Designing a nanobody against a bacterial winged helix-turn-helix domain-containing protein

Target sequence: MKKTDFIVQDLLSKIYQGAYNLNKLPNQRKLASSYKVSRFTIQKAIADLVDMGIISTIQGSGIFINKKALKIH

Starting nanobody, numbered sequentially along the chain: QVQLVESGGGLVQVGGSLRLSCVVSGSISNINIIGWYRQAPGKRREMVADIINGKYTFYAGSVKGRFTISRDNAKKTSYLQMNNVKPEDTGVYYCRLNSKREYWGQGTQVTVSS

Here is the predicted structure of the unmutated complex.
């Protein structure tokens, strides 16, 4: 299993559980630290989630969850 | 034009099993979210299971361990395997596809009887 697949799975699980306030993920530096992986590995996981339509990145503002894509409460 | 058609609903005894199918017709991206949702009379439509890109699966707590979502890419079909069904599982089951845009099926009735 690739490190990125594990991170994608883990982030999705937390999103479904409602773990993130204001539908905002920690920044990439914090994610890399907490998962103990390189910034490049986090960038790849984030890119996968963006490609799925589940999150958006807004430069200067952060990483945001698209709740419409998942239809969760 | 994309259309979703659910089938496999019907009457099932408590503790029994049922498999629902959702056939997707038309042209769709293979990057998608397919989900199953249900609505009992007088209640809001609730998520049952999602499968994302045919790979990542998520379940409502009330069905985890009893229901399994899957996808057959060749047949453009999603399945919801319902095992050990309970009276609370009664409702209309809808297939949802989120890809370029959101699509819903017409629904299939599942009725759990004792």
């Amino acid at each position: 299993m690739k490190k990125t697949d594990f991170i994608v799975q883990d982030l999705l699980s937390k999103i479904y559980q409602g773990a993130y306030n204001l539908n905002k993920l920690p920044n990439q530096r914090k994610l890399a630290s907490s998962y103990k992986v390189s910034r490049f590995t986090i960038q790849k996981a984030i890119a996968d989630l963006v490609d799925m339509g589940i999150i958006s990145t807004i430069q200067g503002s952060g990483i945001f969850i698209n709740k419409k894509a998942l239809k969760i409460h | 034009q994309v259309q979703l058609v659910e089938s496999g609903g019907g009457l099932v005894q408590v503790g029994g099993s049922l498999r629902l199918s959702c056939v997707v017709s038309g042209s769709i991206s293979n990057i998608n979210i397919i989900g199953w949702y249900r609505q009992a009379p007088g209640k809001r439509r609730e998520m049952v299971a999602d499968i994302i890109n045919g790979k990542y699966t998520f379940y409502a707590g009330s069905v985890k361990g009893r229901f399994t979502i899957s996808r057959d890419n060749a047949k453009k079909t999603s399945y919801l395997q319902m095992n050990n069904v309970k009276p609370e599982d009664t409702g209309v089951y809808y297939c949802r596809l989120n890809s370029k845009r959101e699509y819903w099926g017409q629904g299939t009735q599942v009725t759990v009887s004792s």

All structures and binding effects described here are inferred by computation, and none has been measured.

Round 1. The D50W/R96Y variant, modelled in complex with the target, is seemingly a far weaker binder than the starting design, our first template. In the template, binder D50 in CDR2 lies against target Y16 and hydrogen-bonds to it. Binder R96 in CDR3 hydrogen-bonds to the backbone of target K68 and A69 and rests against K71. The variant has no reliable placement, so its contacts cannot be read. Tryptophan may be too bulky to replace a small hydrogen-bond acceptor, but the two changes cannot be judged separately here.

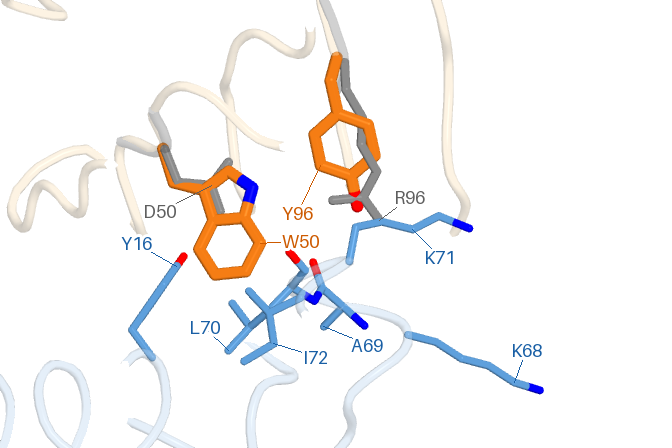
D50W and R96Y laid onto the template's pose near target Y16, K68, A69 and K71, with old side chains gray, new ones orange and target residues blue. In every panel, a dashed line is a polar contact in that particular model; the text follows the consensus of the predictions, so the two can differ.

Round 2. Modeling suggests that, upon R96A, the binder loses affinity for the target. Alanine keeps none of the arginine's contacts with the target loop at K68, A69 and K71. Elsewhere, binder N32 gains contact with target M52, including a backbone hydrogen bond, and binder F58 reaches target Q9, while binder I31 leaves target D51. The gains evidently do not compensate. Since this is a single change, we can infer that position 96 needs a side chain that reaches the loop.

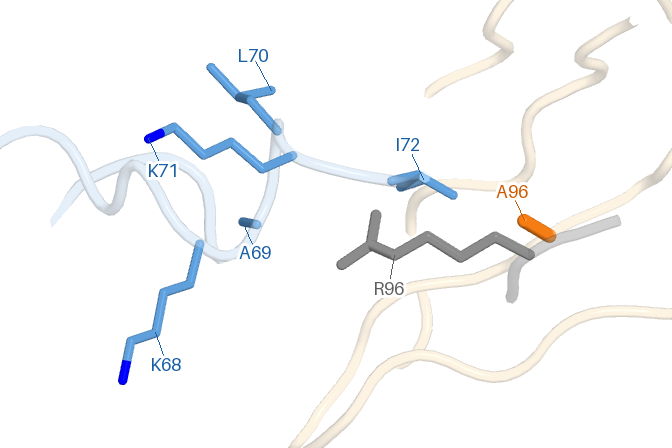
R96A beside target K68, A69, L70 and K71.

Round 3. For mutant I33E/R96K, target binding is predicted to be diminished, and the model does not settle on a position for the binder. In the template, I33 in CDR1 sits against target I54 and A69, a nonpolar setting that should suit a carboxylate poorly. Lysine at 96 keeps the positive charge but lacks arginine's broad array of hydrogen-bond donors for the target backbone. Either change could be responsible.

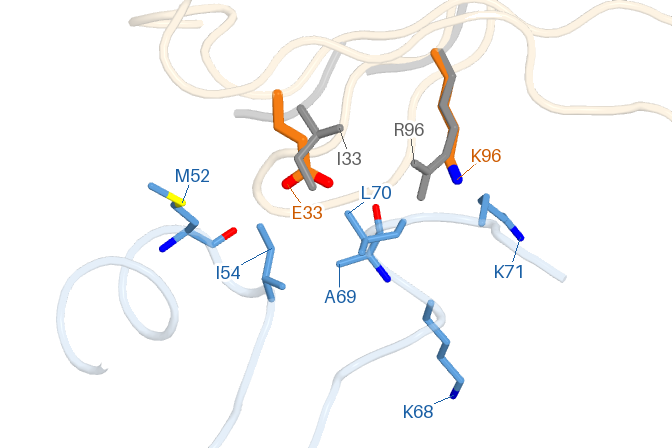
I33E and R96K laid onto the template's pose near target I54, K68, A69 and K71.

Round 4. The complex formed by the target and the binder bearing N53Y, K55Y and E102Y is likely much looser than with the template. Binder N53 in CDR2 originally touches target M52. Binder K55 in CDR2 and E102 in CDR3 form salt bridges with target D5 and K71, respectively. No dependable pose emerges for the variant. Neutral tyrosines cannot preserve either charge pair, which is a plausible cause, although added bulk at 53 may contribute.

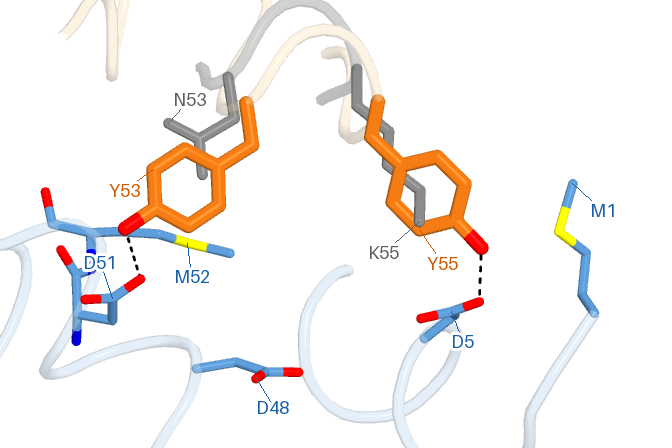
N53Y and K55Y near target D5, D51 and M52.

Round 5. The T57E/F58I/N98F variant, modelled with the target, is seemingly a stronger binder. In CDR3, N98 only grazes target A69, whereas F98 lies against both K68 and A69. An aromatic ring can cover alanine and the hydrocarbon stem of lysine, so this is an appealing explanation, though the round does not isolate it. In CDR2, I58 keeps the phenylalanine's contacts with target L12 and Y16 but gives up S13, and E57 brushes target Q9 where threonine had no lasting contact. Binder I31 loses target D51, and binder I52 loses target Y16. All three changes enter the template.

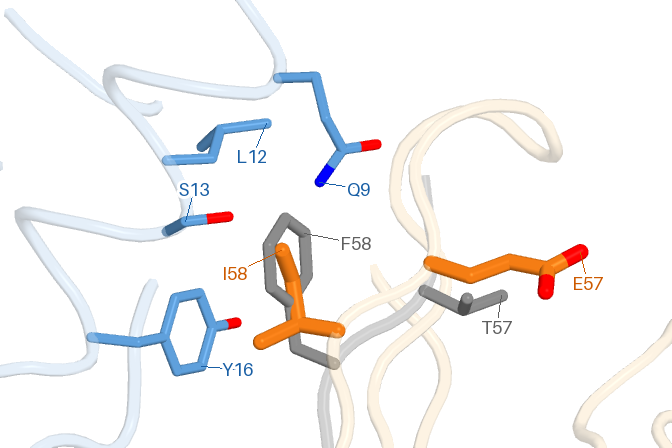
T57E and F58I beside target Q9, L12, S13 and Y16.

Round 6. Modeling suggests that, upon I52V, the binder retains about the same affinity for the target. Valine at this CDR2 position is one carbon smaller than isoleucine but still meets target L12 and I54. Nearby, binder N32 gains a hydrogen bond to the backbone of target M52, while binder I31 loses touch with that residue. The hydrophobic patch appears to accept either branched side chain. The template keeps I52.

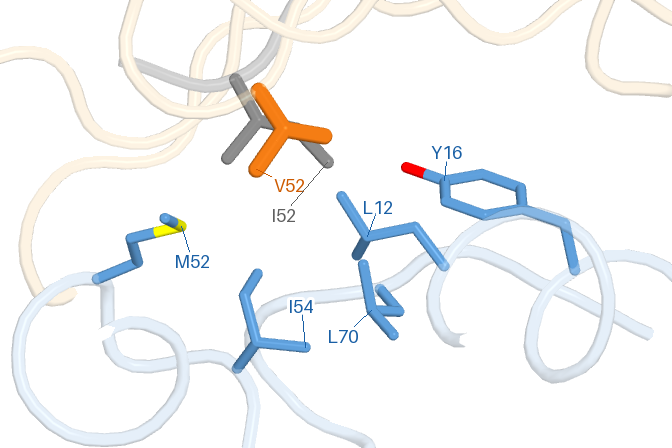
I52V among target L12, Y16, M52 and I54.

Round 7. For mutant N32L, target binding is predicted to be enhanced. In the template, this CDR1 asparagine has no persistent partner. Leucine settles against target M52 and I54, while its binder neighbors I31 and I33 give up their contacts with M52 and I54, respectively. Binder I52 also regains target Y16. The likely lesson is that a nonpolar side chain at 32 covers this greasy surface better than an amide does. L32 is carried forward.

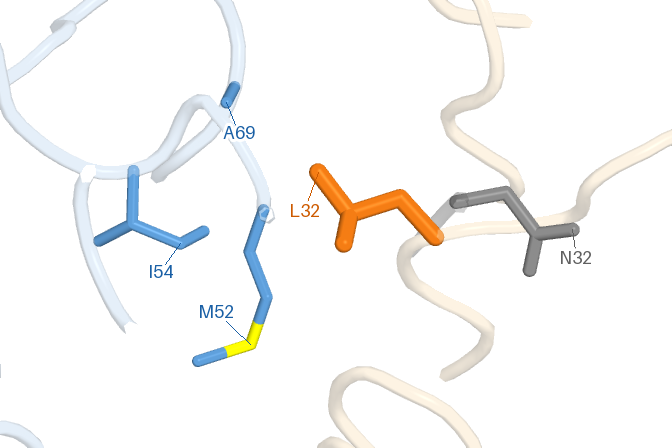
N32L beside target M52, I54 and A69.

Round 8. The complex with the binder bearing I34M and R96Y is likely no different in strength from that with the template. Position 34 in CDR1 stays out of steady contact with the target as either residue. Y96 preserves the hydrogen bond to the backbone of target A69 and the contact with K71, but not the bond to K68. Binder L32 and I52 both lose target I54. Tyrosine can apparently do much of arginine's job, which suggests that D50W was the larger problem in round 1, although the template has changed since then. Neither change is kept.

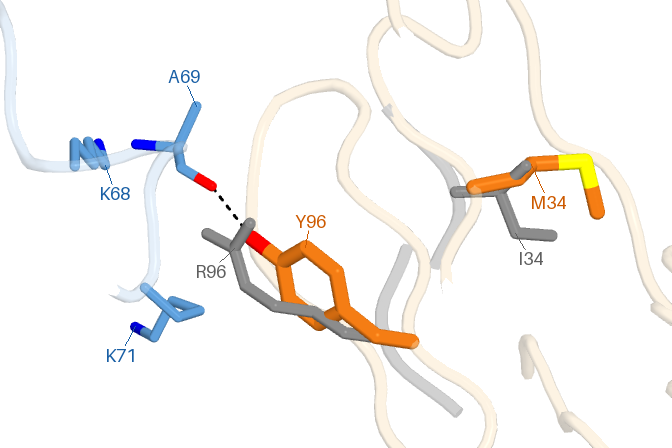
I34M and R96Y, with target K68, A69 and K71.

Round 9. The L32I/N53W/Y56D variant, modelled with the target, is seemingly a far weaker binder. In the template, Y56 in CDR2 hydrogen-bonds to target D5 and spreads across D5, V8, Q9, L12 and M52. Aspartate holds none of these, and its charge may be repelled by D5. The binder shifts position: W53 extends from target M52 onto V8, Q9 and L12, I32 adds L12 to M52 and I54, and F98 gains G53 and I54. Meanwhile, binder Y37, M47 and I52 lose target K71, Y16 and I54, respectively. New hydrophobic contacts thus need not make up for a disrupted arrangement, and the template stands.

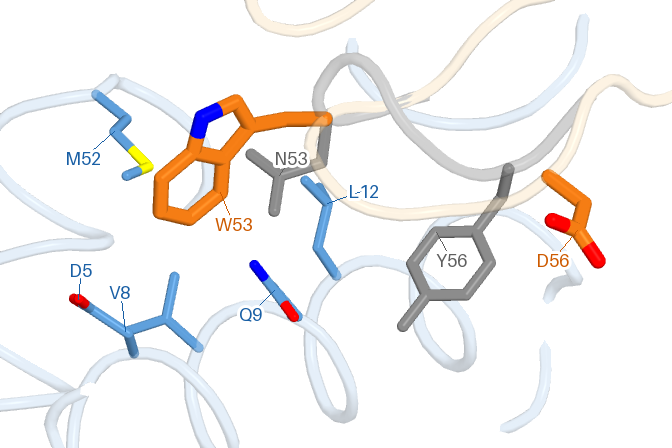
N53W and Y56D near target D5, V8, Q9, L12 and M52, with the template laid onto the new pose.

Round 10. Modeling suggests that, upon I52V and R96Y together, the binder gains affinity for the target. V52 keeps target L12 and Y16 and lets go of I54. Y96 again hydrogen-bonds to the backbone of target A69 and lies along K71, without arginine's bond to K68. Binder E102 now nestles against K71 in addition to forming its salt bridge. Replacing arginine may ease repulsion near these target lysines. Yet both changes appeared in neutral rounds, I52V before L32 was present and R96Y alongside I34M, so the gain may depend on context, and the contacts do not fully explain it. Both join the template.

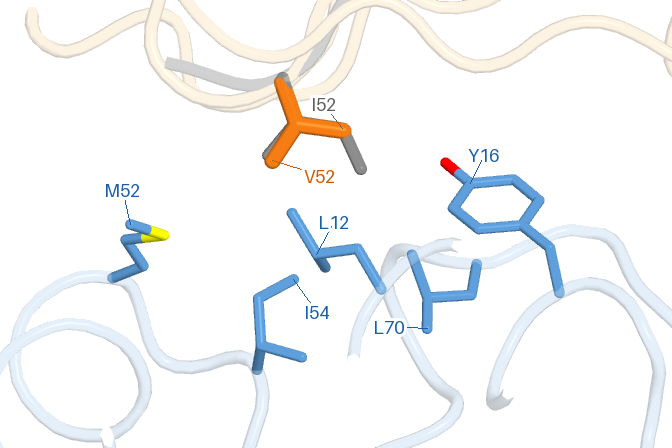
I52V beside target L12, Y16, M52 and I54.

Round 11. For mutant V52L/Y56F/F98L, target binding is predicted to be greatly diminished. L52 keeps target L12 but trades Y16 for I54. F56 covers the same target residues as tyrosine but has no hydroxyl to bond with D5. L98 loses the ring's hold on target K68 and A69. In addition, binder I33 leaves A69, Y96 loses its hydrogen bond to A69, and D50 no longer lies closely against target Y16. Each change looks conservative, yet together they thin the contacts on both the helical face and the loop.

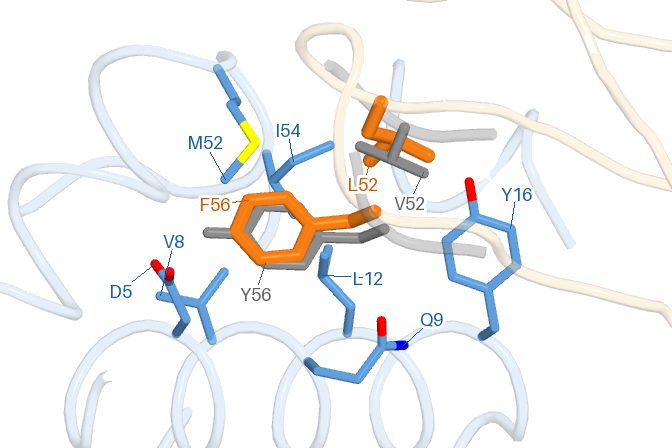
V52L and Y56F near target D5, V8, Q9, L12, Y16 and M52.

Round 12. The complex with the binder bearing Y96M and F98Y is likely much looser than with the template. Methionine at 96 keeps neither the hydrogen bond to target A69 nor the contact with K71. Y98 still touches A69 but no longer K68. Binder I33 and framework residue Y37 also lose A69 and K71, respectively. The loop contacts seem to depend on one another, though we cannot apportion the loss between the two changes.

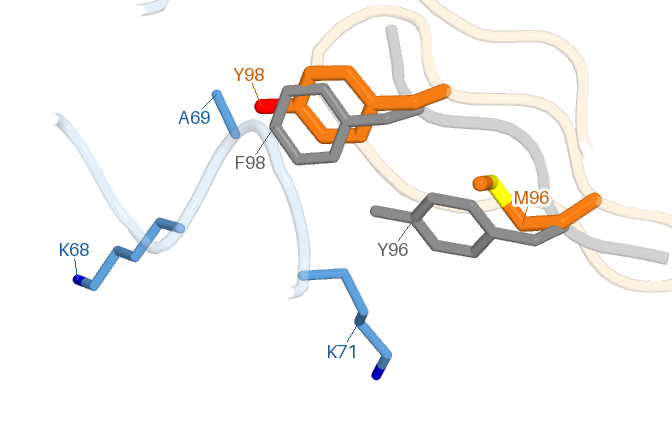
Y96M and F98Y beside target K68, A69 and K71.

Round 13. The L32F/K55W/Y56G variant, modelled with the target, is seemingly a far weaker binder, and its placement is uncertain. Glycine removes the ring that spans target V8, Q9, L12 and M52. With tryptophan also replacing K55, both the hydrogen bond and the salt bridge to target D5 become impossible. These losses could suffice, so we learn little about whether phenylalanine at 32 fits against target M52.

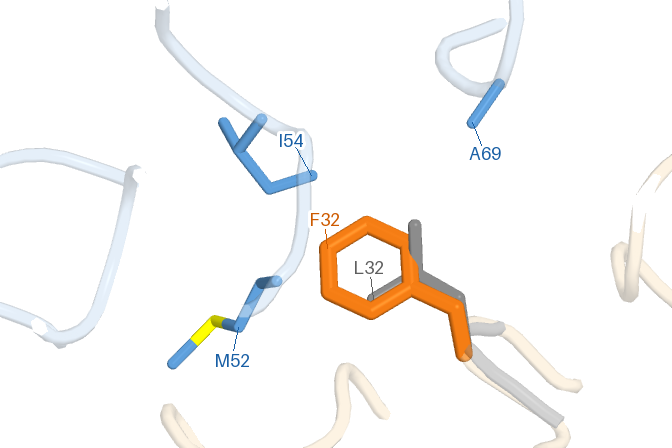
L32F laid onto the template's pose beside target M52, I54 and A69.

Round 14. Modeling suggests that, upon Y96F, the binder loses affinity for the target. This change removes only a hydroxyl group. The ring still rests against target K71, but the hydrogen bond to the backbone of A69 disappears, and a new contact between binder I33 and target L70 does not offset it. This is our cleanest evidence that the polar tip of Y96 matters, most likely through that bond.

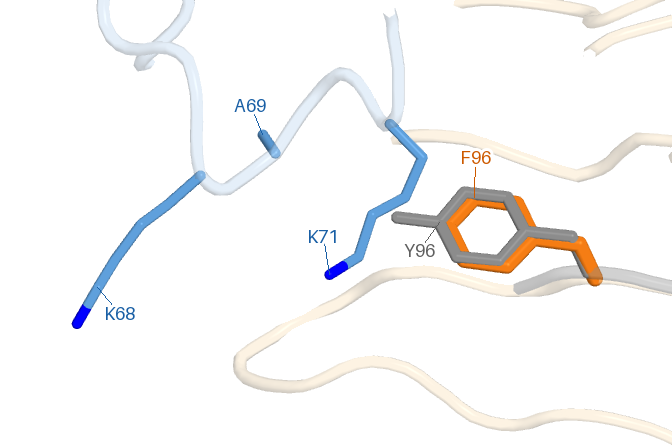
Y96F beside target K68, A69 and K71.

Round 15. For mutant D50M/F98W, target binding is predicted to be sharply diminished. M50 still touches target Y16 but loses the aspartate's hydrogen bond, while W98 meets target K68 and A69 as phenylalanine does. Binder V52 leaves Y16, and E102 loses its close fit against target K71. Target L70 gains a contact with binder I33 and a backbone hydrogen bond with binder Y37. As in round 1, replacing D50 accompanies a large predicted loss, which points to its bond with Y16, though the larger ring at 98 may share responsibility.

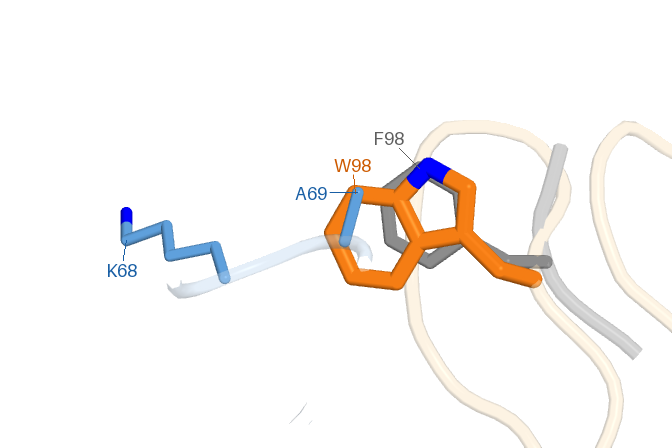
F98W beside target K68 and A69.

Round 16. The complex with the binder bearing I33A, Y96M and E102I is likely far looser than with the template, and no trustworthy pose is found. All three positions face the same target loop. Alanine shortens the side chain that meets A69, methionine lacks the hydroxyl that bonds to its backbone, and isoleucine cannot pair with the charge on K71. Their combined effect probably leaves little to hold that loop.

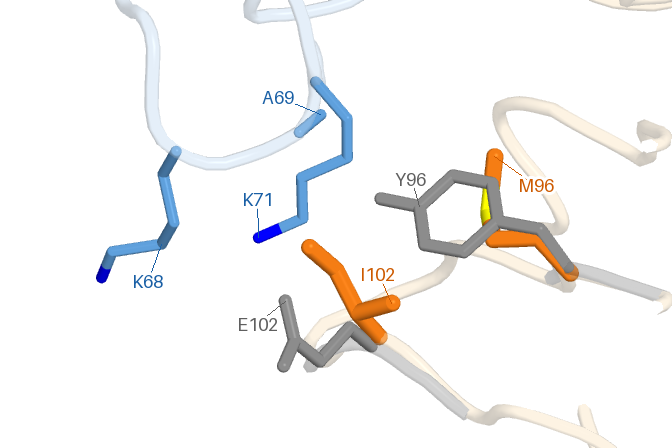
Y96M and E102I laid onto the template's pose near target K68, A69 and K71.

Round 17. The Y96W variant, modelled with the target, is seemingly a much weaker binder. Tryptophan only skims target A69, keeping neither tyrosine's hydrogen bond nor its contact with K71. Binder I33 loses A69, and framework residues Y37 and W104 both lose K71. The predicted loss exceeds that for Y96F, suggesting that the wider ring also displaces the loop. Being aromatic and able to donate a hydrogen bond is not enough if the geometry does not fit.

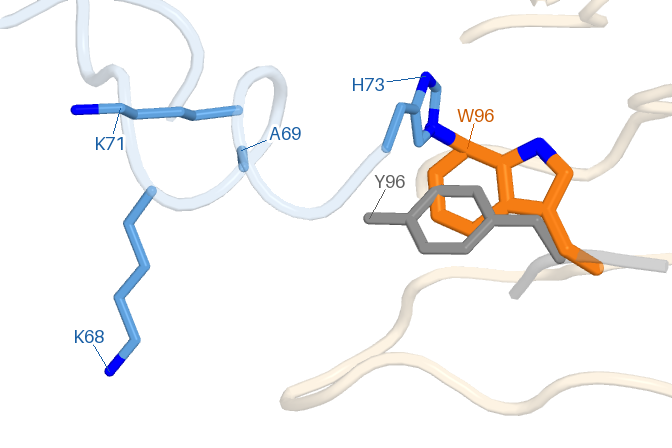
Y96W near target K68, A69, K71 and H73.

Round 18. Modeling suggests that, upon L32E, K55A and I58V, the binder loses much of its affinity for the target. The pose is too uncertain to show new contacts. Glutamate puts a charge where leucine meets target M52, alanine removes the salt bridge to target D5, and valine shortens the side chain facing target L12 and Y16. The first two look more disruptive chemically, but none is tested alone.

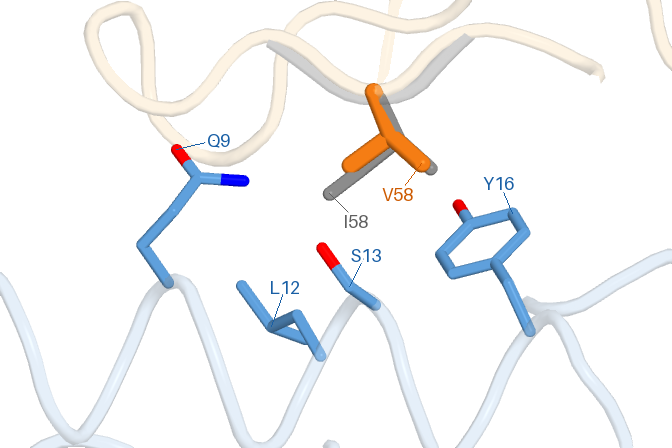
I58V laid onto the template's pose beside target Q9, L12, S13 and Y16.

Round 19. For mutant I33A/Y56K/I58L, target binding is predicted to be greatly diminished, with no clear placement of the binder. Lysine at 56 could in principle pair with target D5, but it lacks a flat ring to cover V8, Q9, L12 and M52. Alanine at 33 offers less surface to target A69, and leucine at 58 alters the shape presented to target L12 and Y16. Losing Y56 is a plausible main cause, though again it is not isolated.

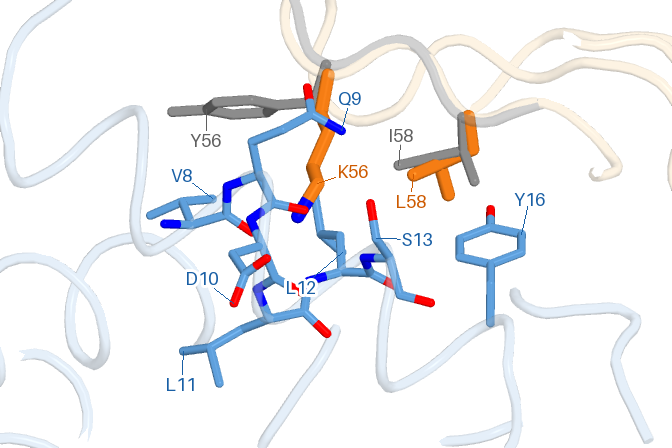
Y56K and I58L laid onto the template's pose near target V8, Q9, L12 and Y16.

The best design overall is the template from round 10, carrying N32L, I52V, T57E, F58I, R96Y and N98F. It is predicted to bind far better than the starting nanobody, and its interface is modelled with confidence.

Final sequence: QVQLVESGGGLVQVGGSLRLSCVVSGSISNILIIGWYRQAPGKRREMVADIVNGKYEIYAGSVKGRFTISRDNAKKTSYLQMNNVKPEDTGVYYCYLFSKREYWGQGTQVTVSS

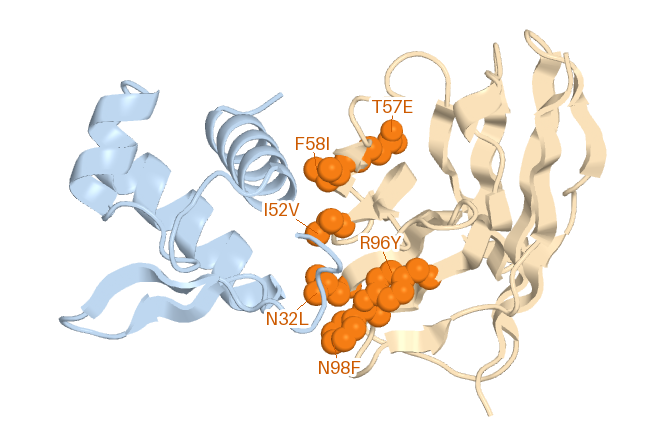
The whole final complex, with the target pale blue, the binder pale orange and the side chains that differ from the start as orange spheres.

The predictions favor a binder that holds two parts of this target at once. On the helical face, they favor nonpolar side chains of moderate size: leucine at binder position 32 against target M52, and valine at 52 and isoleucine at 58 against target L12 and Y16. Binder Y56 lies across target V8, Q9, L12 and M52. Polar contacts border this patch, with binder K55 and Y56 engaging target D5, the backbone of E57 bonding to target Q9, and D50 bonding to target Y16.

At the target loop from K68 to K71, the predictions favor a side chain at binder position 96 that both bonds to the backbone of A69 and lies against K71. Tyrosine does this in the best design, and arginine also serves. Binder F98 covers K68 and A69, I33 meets A69, and E102 pairs with K71, supported by framework Y37 and W104.

The clearest changes to avoid are alanine, phenylalanine and tryptophan at 96, each predicted to weaken binding by itself. The predictions also disfavor replacing D50, Y56 or F98, removing the charge at 55 or 102, and placing acidic residues at 32 or 33, although that evidence comes only from combined changes.